Scientist: The target is an ABM domain-containing protein from Bacteroidota: MKTLHLLFFALFTVLLSCNSDSKENLVVFVKYKTQPNKNIDAVVALKTLIGEVEKEEHFKQIKMYIDPNDNSNILLYEEWEDESYYKNEHMKTEHLQKFIGESSTFLAGPPEISFWKLNTVYE

The starting antibody Fv, numbered sequentially along each chain, is: VH: EVKLHQSGAELVNPGASVKISCKAPGYPSMFLLSEWVKQRPGHGLEWIGEILPVTGSTNYNEKFKDKATFTADTSSNTAYMQLSSLTSDDSAVYYCAKLFFEYWGQGTTVTVSS VL: DIELTQSPSSMYASLGERVTITCKASQDISSKLNWFQQKPGKSPKTLIYHASNLADGVPSRFSGSGSGQDYSLIISSLEFEDMGIYYCLQGYSYPWTFGGGTKLELK

Computed backbone of the complex, before any changes:
Amino acid sequence: MKTLHLLFFALFTVLLSCNSDSKENLVVFVKYKTQPNKNIDAVVALKTLIGEVEKEEHFKQIKMYIDPNDNSNILLYEEWEDESYYKNEHMKTEHLQKFIGESSTFLAGPPEISFWKLNTVYE
Amino acid sequence: EVKLHQSGAELVNPGASVKISCKAPGYPSMFLLSEWVKQRPGHGLEWIGEILPVTGSTNYNEKFKDKATFTADTSSNTAYMQLSSLTSDDSAVYYCAKLFFEYWGQGTTVTVSS
Amino acid sequence: DIELTQSPSSMYASLGERVTITCKASQDISSKLNWFQQKPGKSPKTLIYHASNLADGVPSRFSGSGSGQDYSLIISSLEFEDMGIYYCLQGYSYPWTFGGGTKLELK
Repeated sequence: MKTLHLLFFALFTVLLSCNSDSKENLVVFVKYKTQPNKNIDAVVALKTLIGEVEKEEHFKQIKMYIDPNDNSNILLYEEWEDESYYKNEHMKTEHLQKFIGESSTFLAGPPEISFWKLNTVYE
Repeated sequence: EVKLHQSGAELVNPGASVKISCKAPGYPSMFLLSEWVKQRPGHGLEWIGEILPVTGSTNYNEKFKDKATFTADTSSNTAYMQLSSLTSDDSAVYYCAKLFFEYWGQGTTVTVSS
Repeated sequence: DIELTQSPSSMYASLGERVTITCKASQDISSKLNWFQQKPGKSPKTLIYHASNLADGVPSRFSGSGSGQDYSLIISSLEFEDMGIYYCLQGYSYPWTFGGGTKLELK
């Protein structure tokens, strides 16, 4: 009788732990539009920037996507452990400020930035 | 060449407030930190703080956190610093700067009458 | 706060002389030190960033060196237009702080 109750408590604890971690990460989509014939320059600059960004506290991952129909469109999927850090510290880093300052030579305009939270994964 | 244009000189009474503007070119300037610096004759340069216009995020030098307030208007490419409760110690030239002090405004002289 | 001590506070020099201005930080600032020139009635102008990198449009007679706590600005051959006040700035930790300045005057 007592052993069966212990198994239910252990299983319940494991399920609760598995559900909590993914809901706290900030997801950021950043869309860049490059100037004509500047897509390679932009990708090189982004790779250099991301090499520094991945050293930052609260960094989880970045995926860079290129539009297969128009290589002047670049999409970043970003995951961060802390939204306050992203908005208040990451955006003020020297490496990001330097990238932005140089970006007028290869970007057509400001990036489009949107903030998301993971709700559900379907596999 | 990045040109930062600051508002004109101010002559103000003690206890009043003044708002200094710093107009920048368009993109990418509103995504770049705006730095604010105070210079009194014989006292050199003091960092007041900074604002990131696109988010409104700020860092203040603790010395100035009760004196200065930063705001920005991204639609006009303009950053602002308001100085409150003015005293003679606030008489100075105030600069804005961007890209970690690579670009500087021409300065705004504030004179607090005594 | 990180203190920056500049030496000398003022100096006289002749045209063509080699000038050295120093900036000592109260702690290691990992070469995150910039140098500025301010001419009378003008805003400051960046000369050197990250201890040793010459900013665009700055004459090659200017150079910077140093690491850790000890940094130098060097003018290899002084010219008339180099008169003014020189400042160092640390960008290692908040709050950003300037040195007290070095006034350079023609002898």

Colleague: All structures and binding changes here are computational predictions, not experimental observations.

Scientist: What does VH Y27W do to the starting design?

Colleague: It is predicted to improve binding. The tyrosine in CDR-H1 hydrogen-bonds to target S103 and rests against the target loop at G109, P110 and P111. Tryptophan gives up that bond but keeps the loop contacts and adds target L107, so covering more nonpolar surface seems to outweigh the loss. This mutant becomes the template for further mutations.

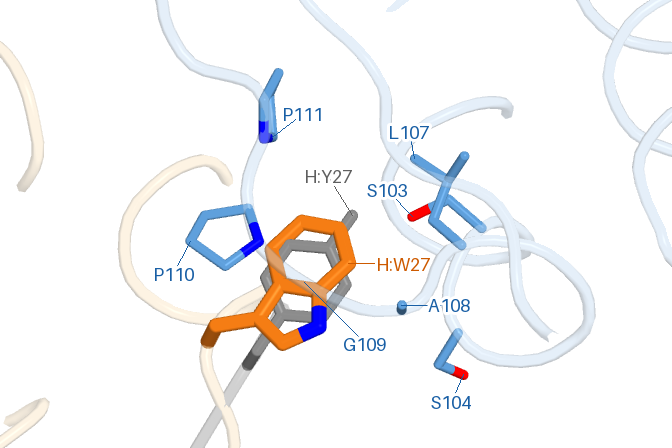
VH Y27W near target S103, L107 and P110, with the old side chain gray, the new one orange and target residues blue. Here and below, any dashes link polar atoms that lie close in one sampled model; the text goes by what most predictions agree on, which may be fewer bonds.

Scientist: How about VH F31N with VH L99D?

Colleague: Predicted binding is greatly reduced. Asparagine in CDR-H1 still meets target I100, but loses the phenylalanine's contacts with P110 and P111 and its backbone hydrogen bond to Q97. In CDR-H3, aspartate only grazes target Q97 and G101, where leucine sits snugly. Both mutations put polar groups in place of hydrophobic packing, which probably explains the cost.

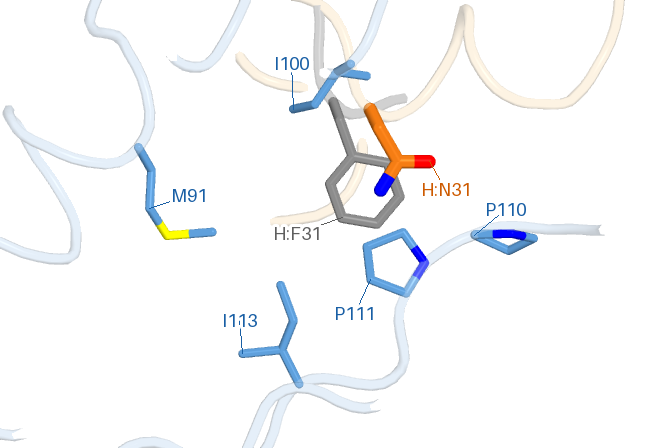
VH F31N beside target I100, P110 and P111.

Scientist: And VH L32M together with VL H50Y?

Colleague: That mutant is predicted to bind worse. VH L32 lies against Q97, I100 and G101 on a target helix, whereas methionine hardly reaches them. In CDR-L2, tyrosine preserves the histidine's hydrogen bond and packing with target E94. The contacts suggest that branched leucine fits better than flexible methionine, though the tyrosine could also contribute.

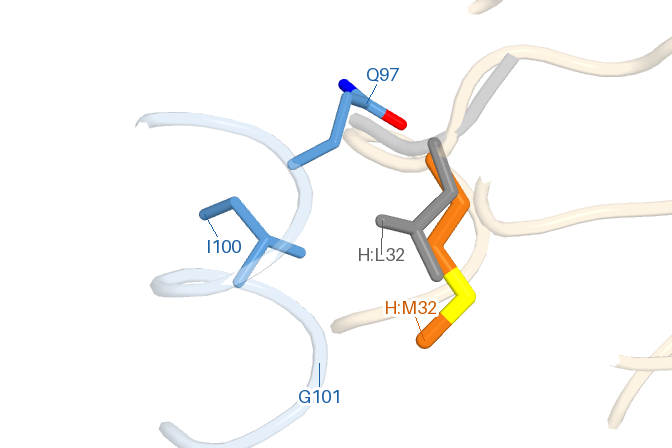
VH L32M with target Q97, I100 and G101.

Scientist: What happens with VH L52V and VL Y49R?

Colleague: They are predicted to impair binding. Shortening the CDR-H2 leucine exchanges its contact with target M91 for one with K92, plausibly a poorer hydrophobic partner. VH L32 and VH L99 also lose touch with target G101. VL position 49 is in the framework, and neither side chain there engages the target consistently.

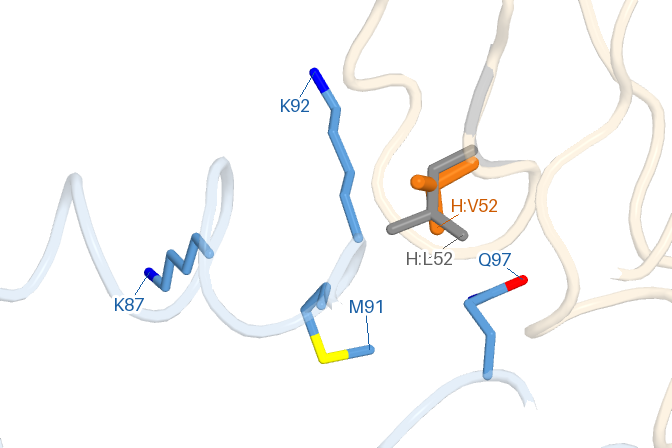
VH L52V near target M91 and K92.

Scientist: What about VH P28L alone?

Colleague: It is predicted to be tolerated, with binding essentially unchanged. This CDR-H1 proline only brushes target I100 and S104, and leucine settles against both. However, VH L32 loses target G101, perhaps offsetting the gain. The template keeps its proline.

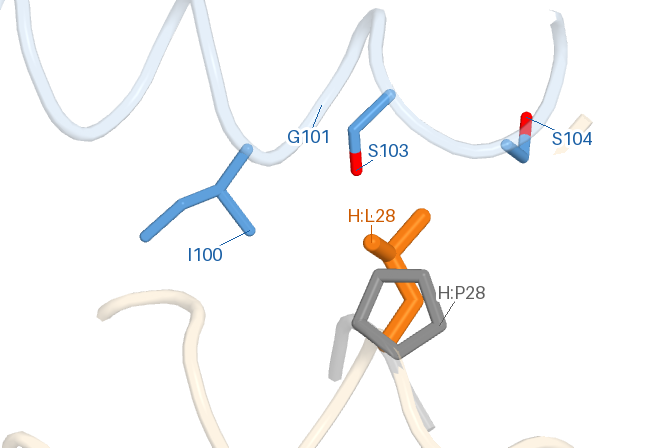
VH P28L alongside target I100 and S104.

Scientist: Suppose VH L32P is combined with VL Y49R?

Colleague: The combination is predicted to be severely damaging. No reliable bound arrangement emerges, so I cannot describe new contacts. Proline removes the leucine side chain that meets target Q97, I100 and G101, and may distort the CDR-H1 backbone. The earlier mutant containing VL Y49R still has a defined interface, which casts suspicion on the proline without proving it responsible.

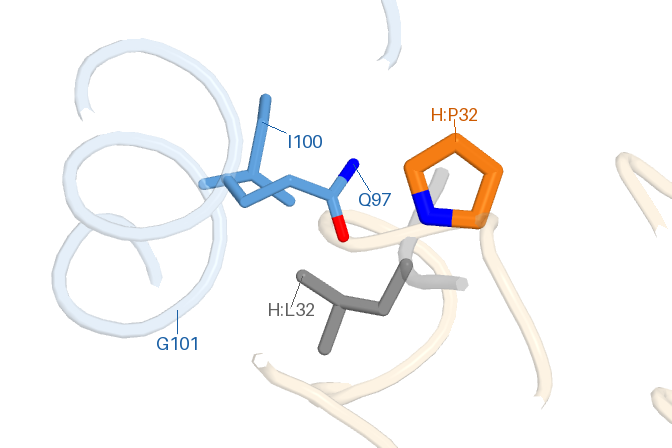
VH L32P laid onto the template's pose, beside target Q97, I100 and G101.

Scientist: In CDR-H3, what do VH L99Y and VH F100L do?

Colleague: Predicted binding is improved. Tyrosine keeps the contact with target G101 and trades Q97 for K98. VH F100 has no persistent partner, but leucine in its place nestles against target E94, Q97 and K98. Although these residues have polar tips, their carbon stems offer surface for packing, which may explain the gain. Both mutations enter the template and share the credit.

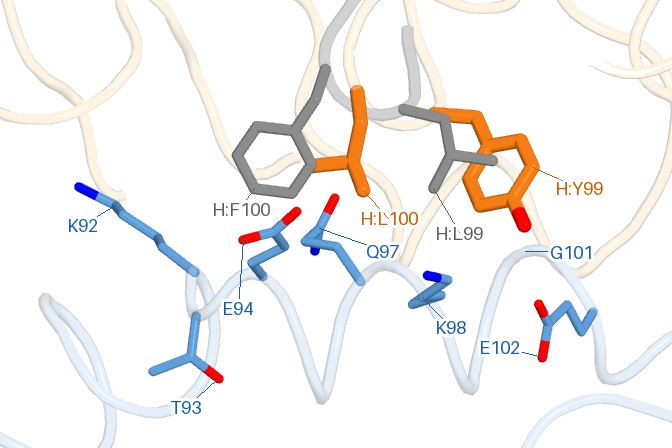
VH L99Y and VH F100L with target E94, Q97, K98 and G101.

Scientist: From there, how does VH F31V fare with the reversion VH Y99L?

Colleague: It is predicted to bind much worse. Valine retains the backbone hydrogen bond to target Q97 and the contact with I100, but falls short of P110 and P111. The restored leucine still lies against target Q97, K98 and G101. Elsewhere, the VH T58 backbone bond to target K92 and the VL K32 salt bridge to target E94 disappear. As in the VH F31N mutant, losing the prolines is a likely cause, but VH position 99 changes in both.

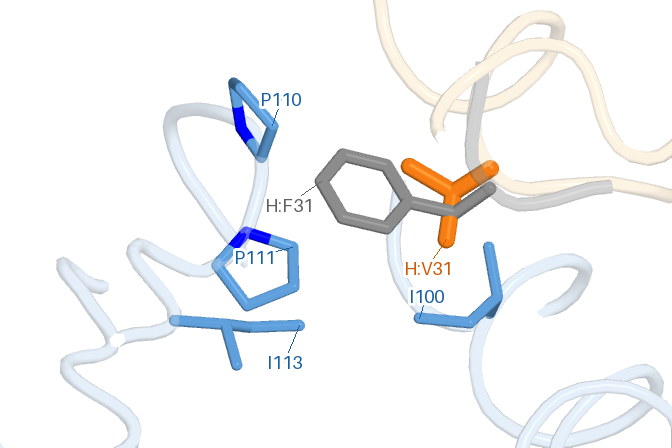
VH F31V near target I100, P110 and P111.

Scientist: What is the effect of VH L33G plus VH N59Q?

Colleague: The pair is predicted to impair binding sharply. Glycine keeps the backbone hydrogen bond from CDR-H1 to target Q97, but has no side chain to replace leucine against K92 and Q97. It may also loosen the loop. VH position 59 only skims target K92 either way. Other contacts shift, and even a new salt bridge from VH E50 to target K92 does not compensate.

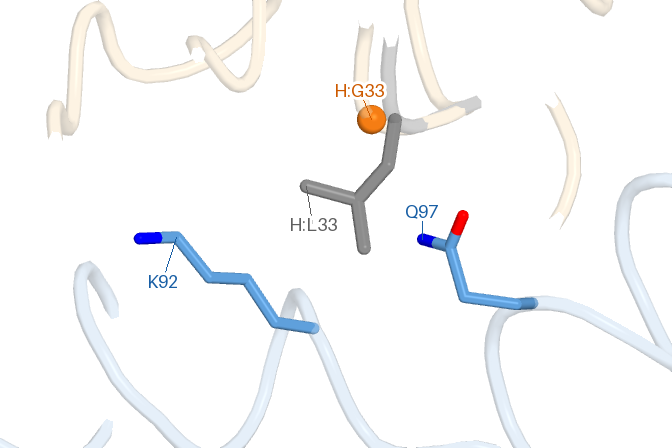
VH L33G beside target K92 and Q97.

Scientist: And VH E50I with VH Y99H?

Colleague: Predicted binding falls far below the template's. Histidine gains a hydrogen bond to the backbone of target Q97 and keeps G101, but loses the tyrosine's contact with K98. VH L32 also loses target Q97 and G101, and VH T58 its bond to target K92. In CDR-H2, both glutamate and isoleucine make only marginal contact with that lysine, though removing a nearby negative charge could add to the cost of the lost packing.

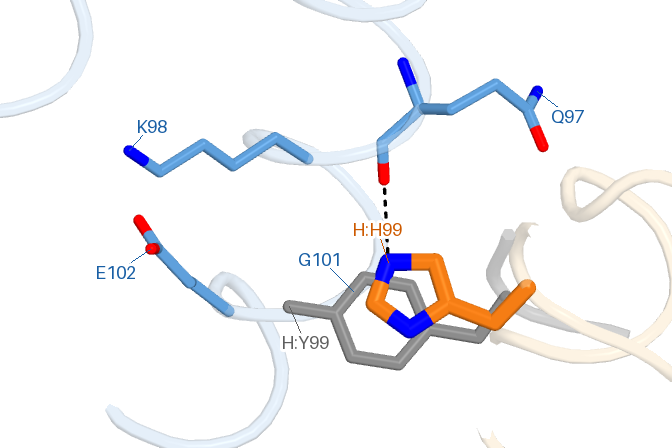
VH Y99H with target Q97, K98 and G101.

Scientist: What if VH W27F accompanies VH F31V?

Colleague: That is predicted to be strongly damaging. The new phenylalanine touches target S103, S104, L107, G109 and P110, but lacks the tryptophan's contact with P111. Valine again misses both target prolines, so neither position now covers P111. With VH Y99 intact this time, the case for a large ring at VH position 31 grows, although it is still an inference.

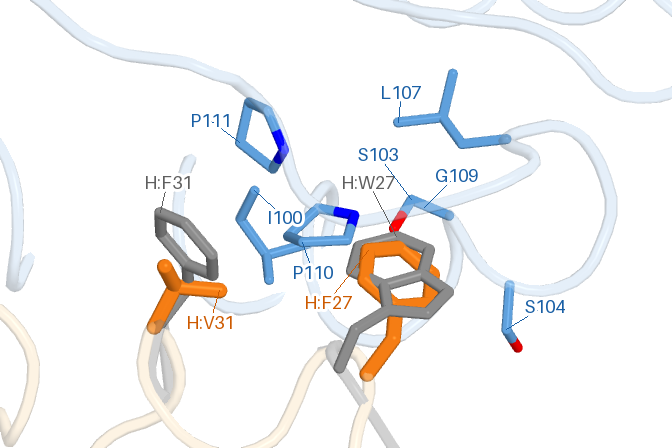
VH W27F and VH F31V near target I100, L107, P110 and P111.

Scientist: In CDR-H2, what about VH L52F and VH S57G?

Colleague: This mutant is predicted to bind far worse, and it cannot be placed on the target with confidence. In the template, the leucine rests on target M91, while the serine hydrogen-bonds to target N88 and K92. Glycine removes the hydroxyl and phenylalanine adds rigid bulk, so either might disrupt this patch.

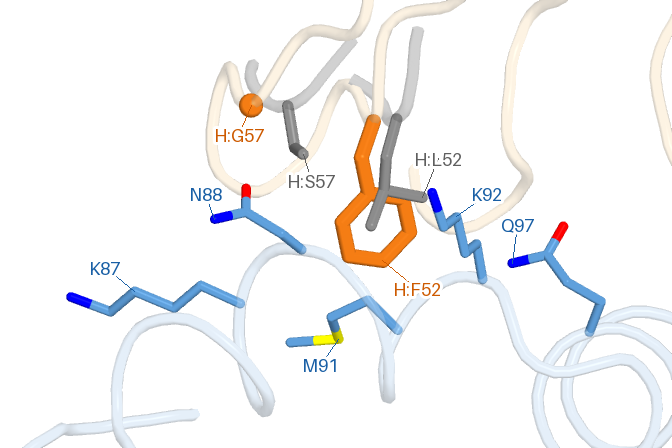
VH L52F and VH S57G with target N88, M91 and K92.

Scientist: How does VH P28Q do alongside VL S31D?

Colleague: Together they are predicted to be advantageous. The proline in this template leans on target S104, whereas glutamine lies against I100 and hydrogen-bonds to S103, a bond the earlier leucine side chain cannot offer. VH L52 gains target K92 and VH Y99 gains target Q97, while VH L32 loses target G101. The CDR-L1 aspartate, like the serine it replaces, has no stable contact, though a longer-range electrostatic effect is possible. Both mutations join the template.

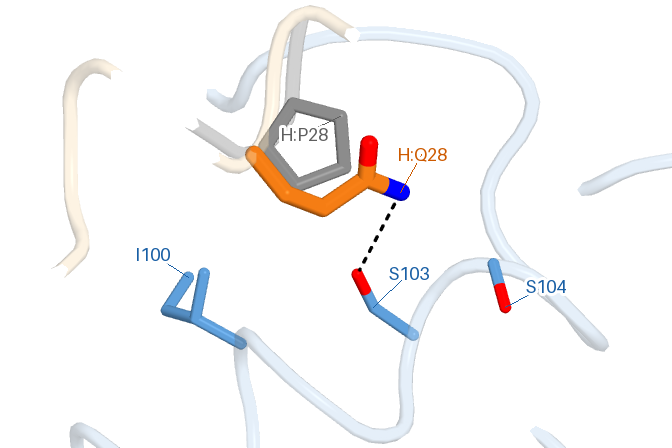
VH P28Q beside target I100, S103 and S104.

Scientist: What comes of VH M30V with VH L100Y?

Colleague: Predicted binding is reduced. Valine loses the methionine's glancing contact from CDR-H1 to target P110. Tyrosine stays against target E94 and hydrogen-bonds to its backbone, but gives up Q97. Since the original phenylalanine also misses that glutamine, leucine may fit here better than an aromatic ring, but the mutations' effects cannot be separated.

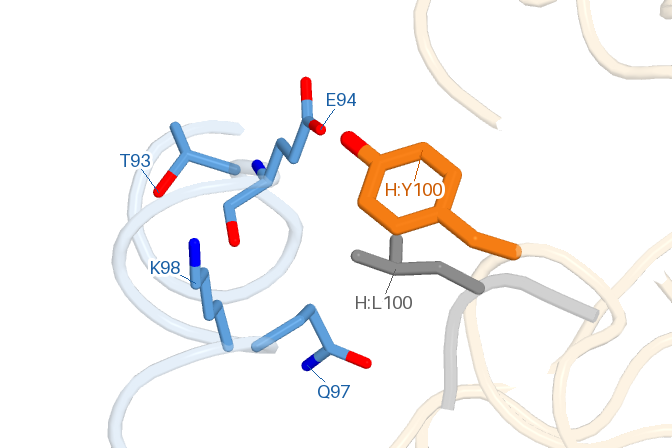
VH L100Y near target E94, Q97 and K98.

Scientist: And VH L52F by itself?

Colleague: It is predicted to be highly damaging even alone. Phenylalanine meets target M91 and K92 just as leucine does, but VH T55 loses target M91 and VH S57 loses its hydrogen bond to target N88. The ring probably displaces its CDR-H2 neighbours, and extra contacts in CDR-H1 do not make up for that.

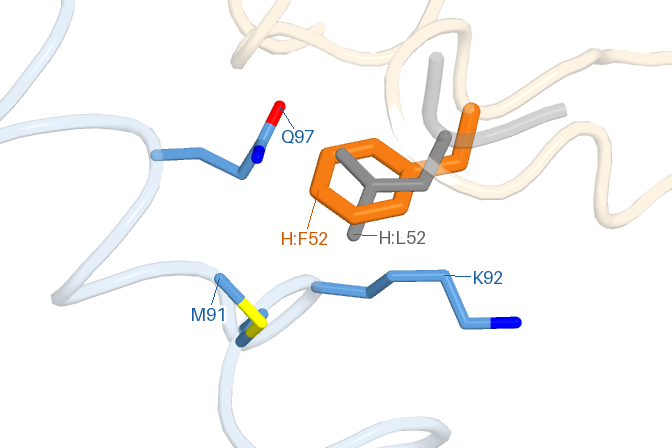
VH L52F with target M91, K92 and Q97.

Scientist: What does VH V54R do?

Colleague: It is predicted to impair binding. This CDR-H2 valine is only just in reach of target M91, and arginine makes similarly faint contact with target M91 and I113. A charge may be unwelcome beside these hydrophobic residues, but the contacts offer no clear explanation.

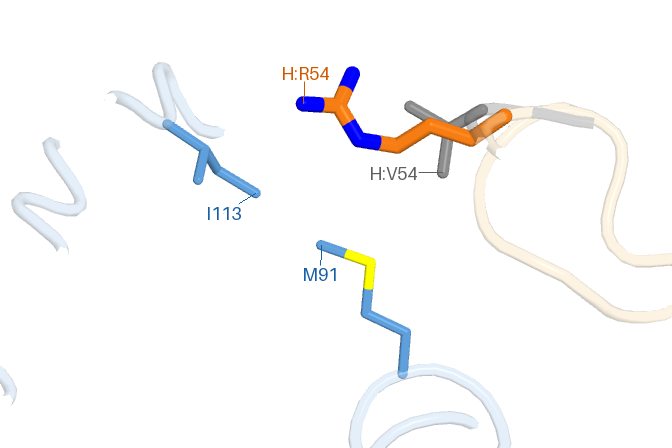
VH V54R beside target M91 and I113.

Scientist: Which design comes out best overall?

Colleague: The one carrying VH Y27W, P28Q, L99Y and F100L with VL S31D. It is predicted to bind far better than the starting Fv, and its interface is modelled with confidence.

Its sequence is: VH: EVKLHQSGAELVNPGASVKISCKAPGWQSMFLLSEWVKQRPGHGLEWIGEILPVTGSTNYNEKFKDKATFTADTSSNTAYMQLSSLTSDDSAVYYCAKYLFEYWGQGTTVTVSS VL: DIELTQSPSSMYASLGERVTITCKASQDISDKLNWFQQKPGKSPKTLIYHASNLADGVPSRFSGSGSGQDYSLIISSLEFEDMGIYYCLQGYSYPWTFGGGTKLELK

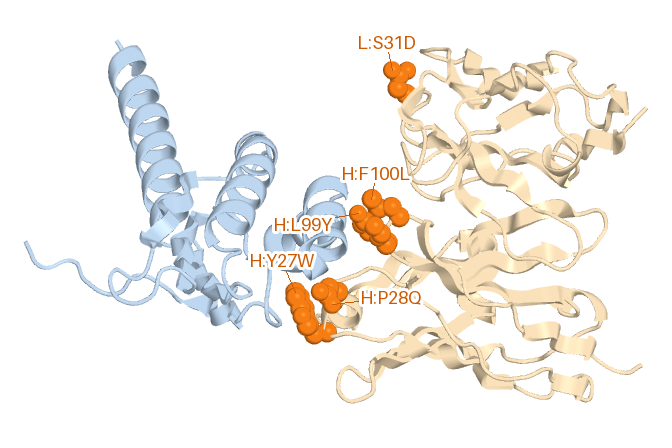
The final complex, with the target pale blue, the binder pale orange and side chains that differ from the start as orange spheres.

Scientist: So what does this target want from a binder?

Colleague: The predictions favor close packing, mostly from VH. In CDR-H1, that means large aromatics, VH W27 and F31, over target P110 and P111, and the leucines VH L32 and L33 around target Q97. VH Q28 adds a hydrogen bond to target S103. In CDR-H3, they favor VH Y99 paired with L100 along the target helix from E94 to G101, with VL H50 bonding to target E94. In CDR-H2, a medium-sized hydrophobic residue, VH L52, suits target M91 and appears to leave room for VH S57 to bond to target N88 and K92.

They argue against phenylalanine at VH position 52 and arginine at VH position 54. With less certainty, because those mutations come in pairs, they also disfavor shrinking VH F31, L33 or L52, replacing VH L32 with proline or methionine, and putting aspartate or histidine at VH position 99. A new hydrogen bond or salt bridge is not expected to pay here when it comes at the expense of packing.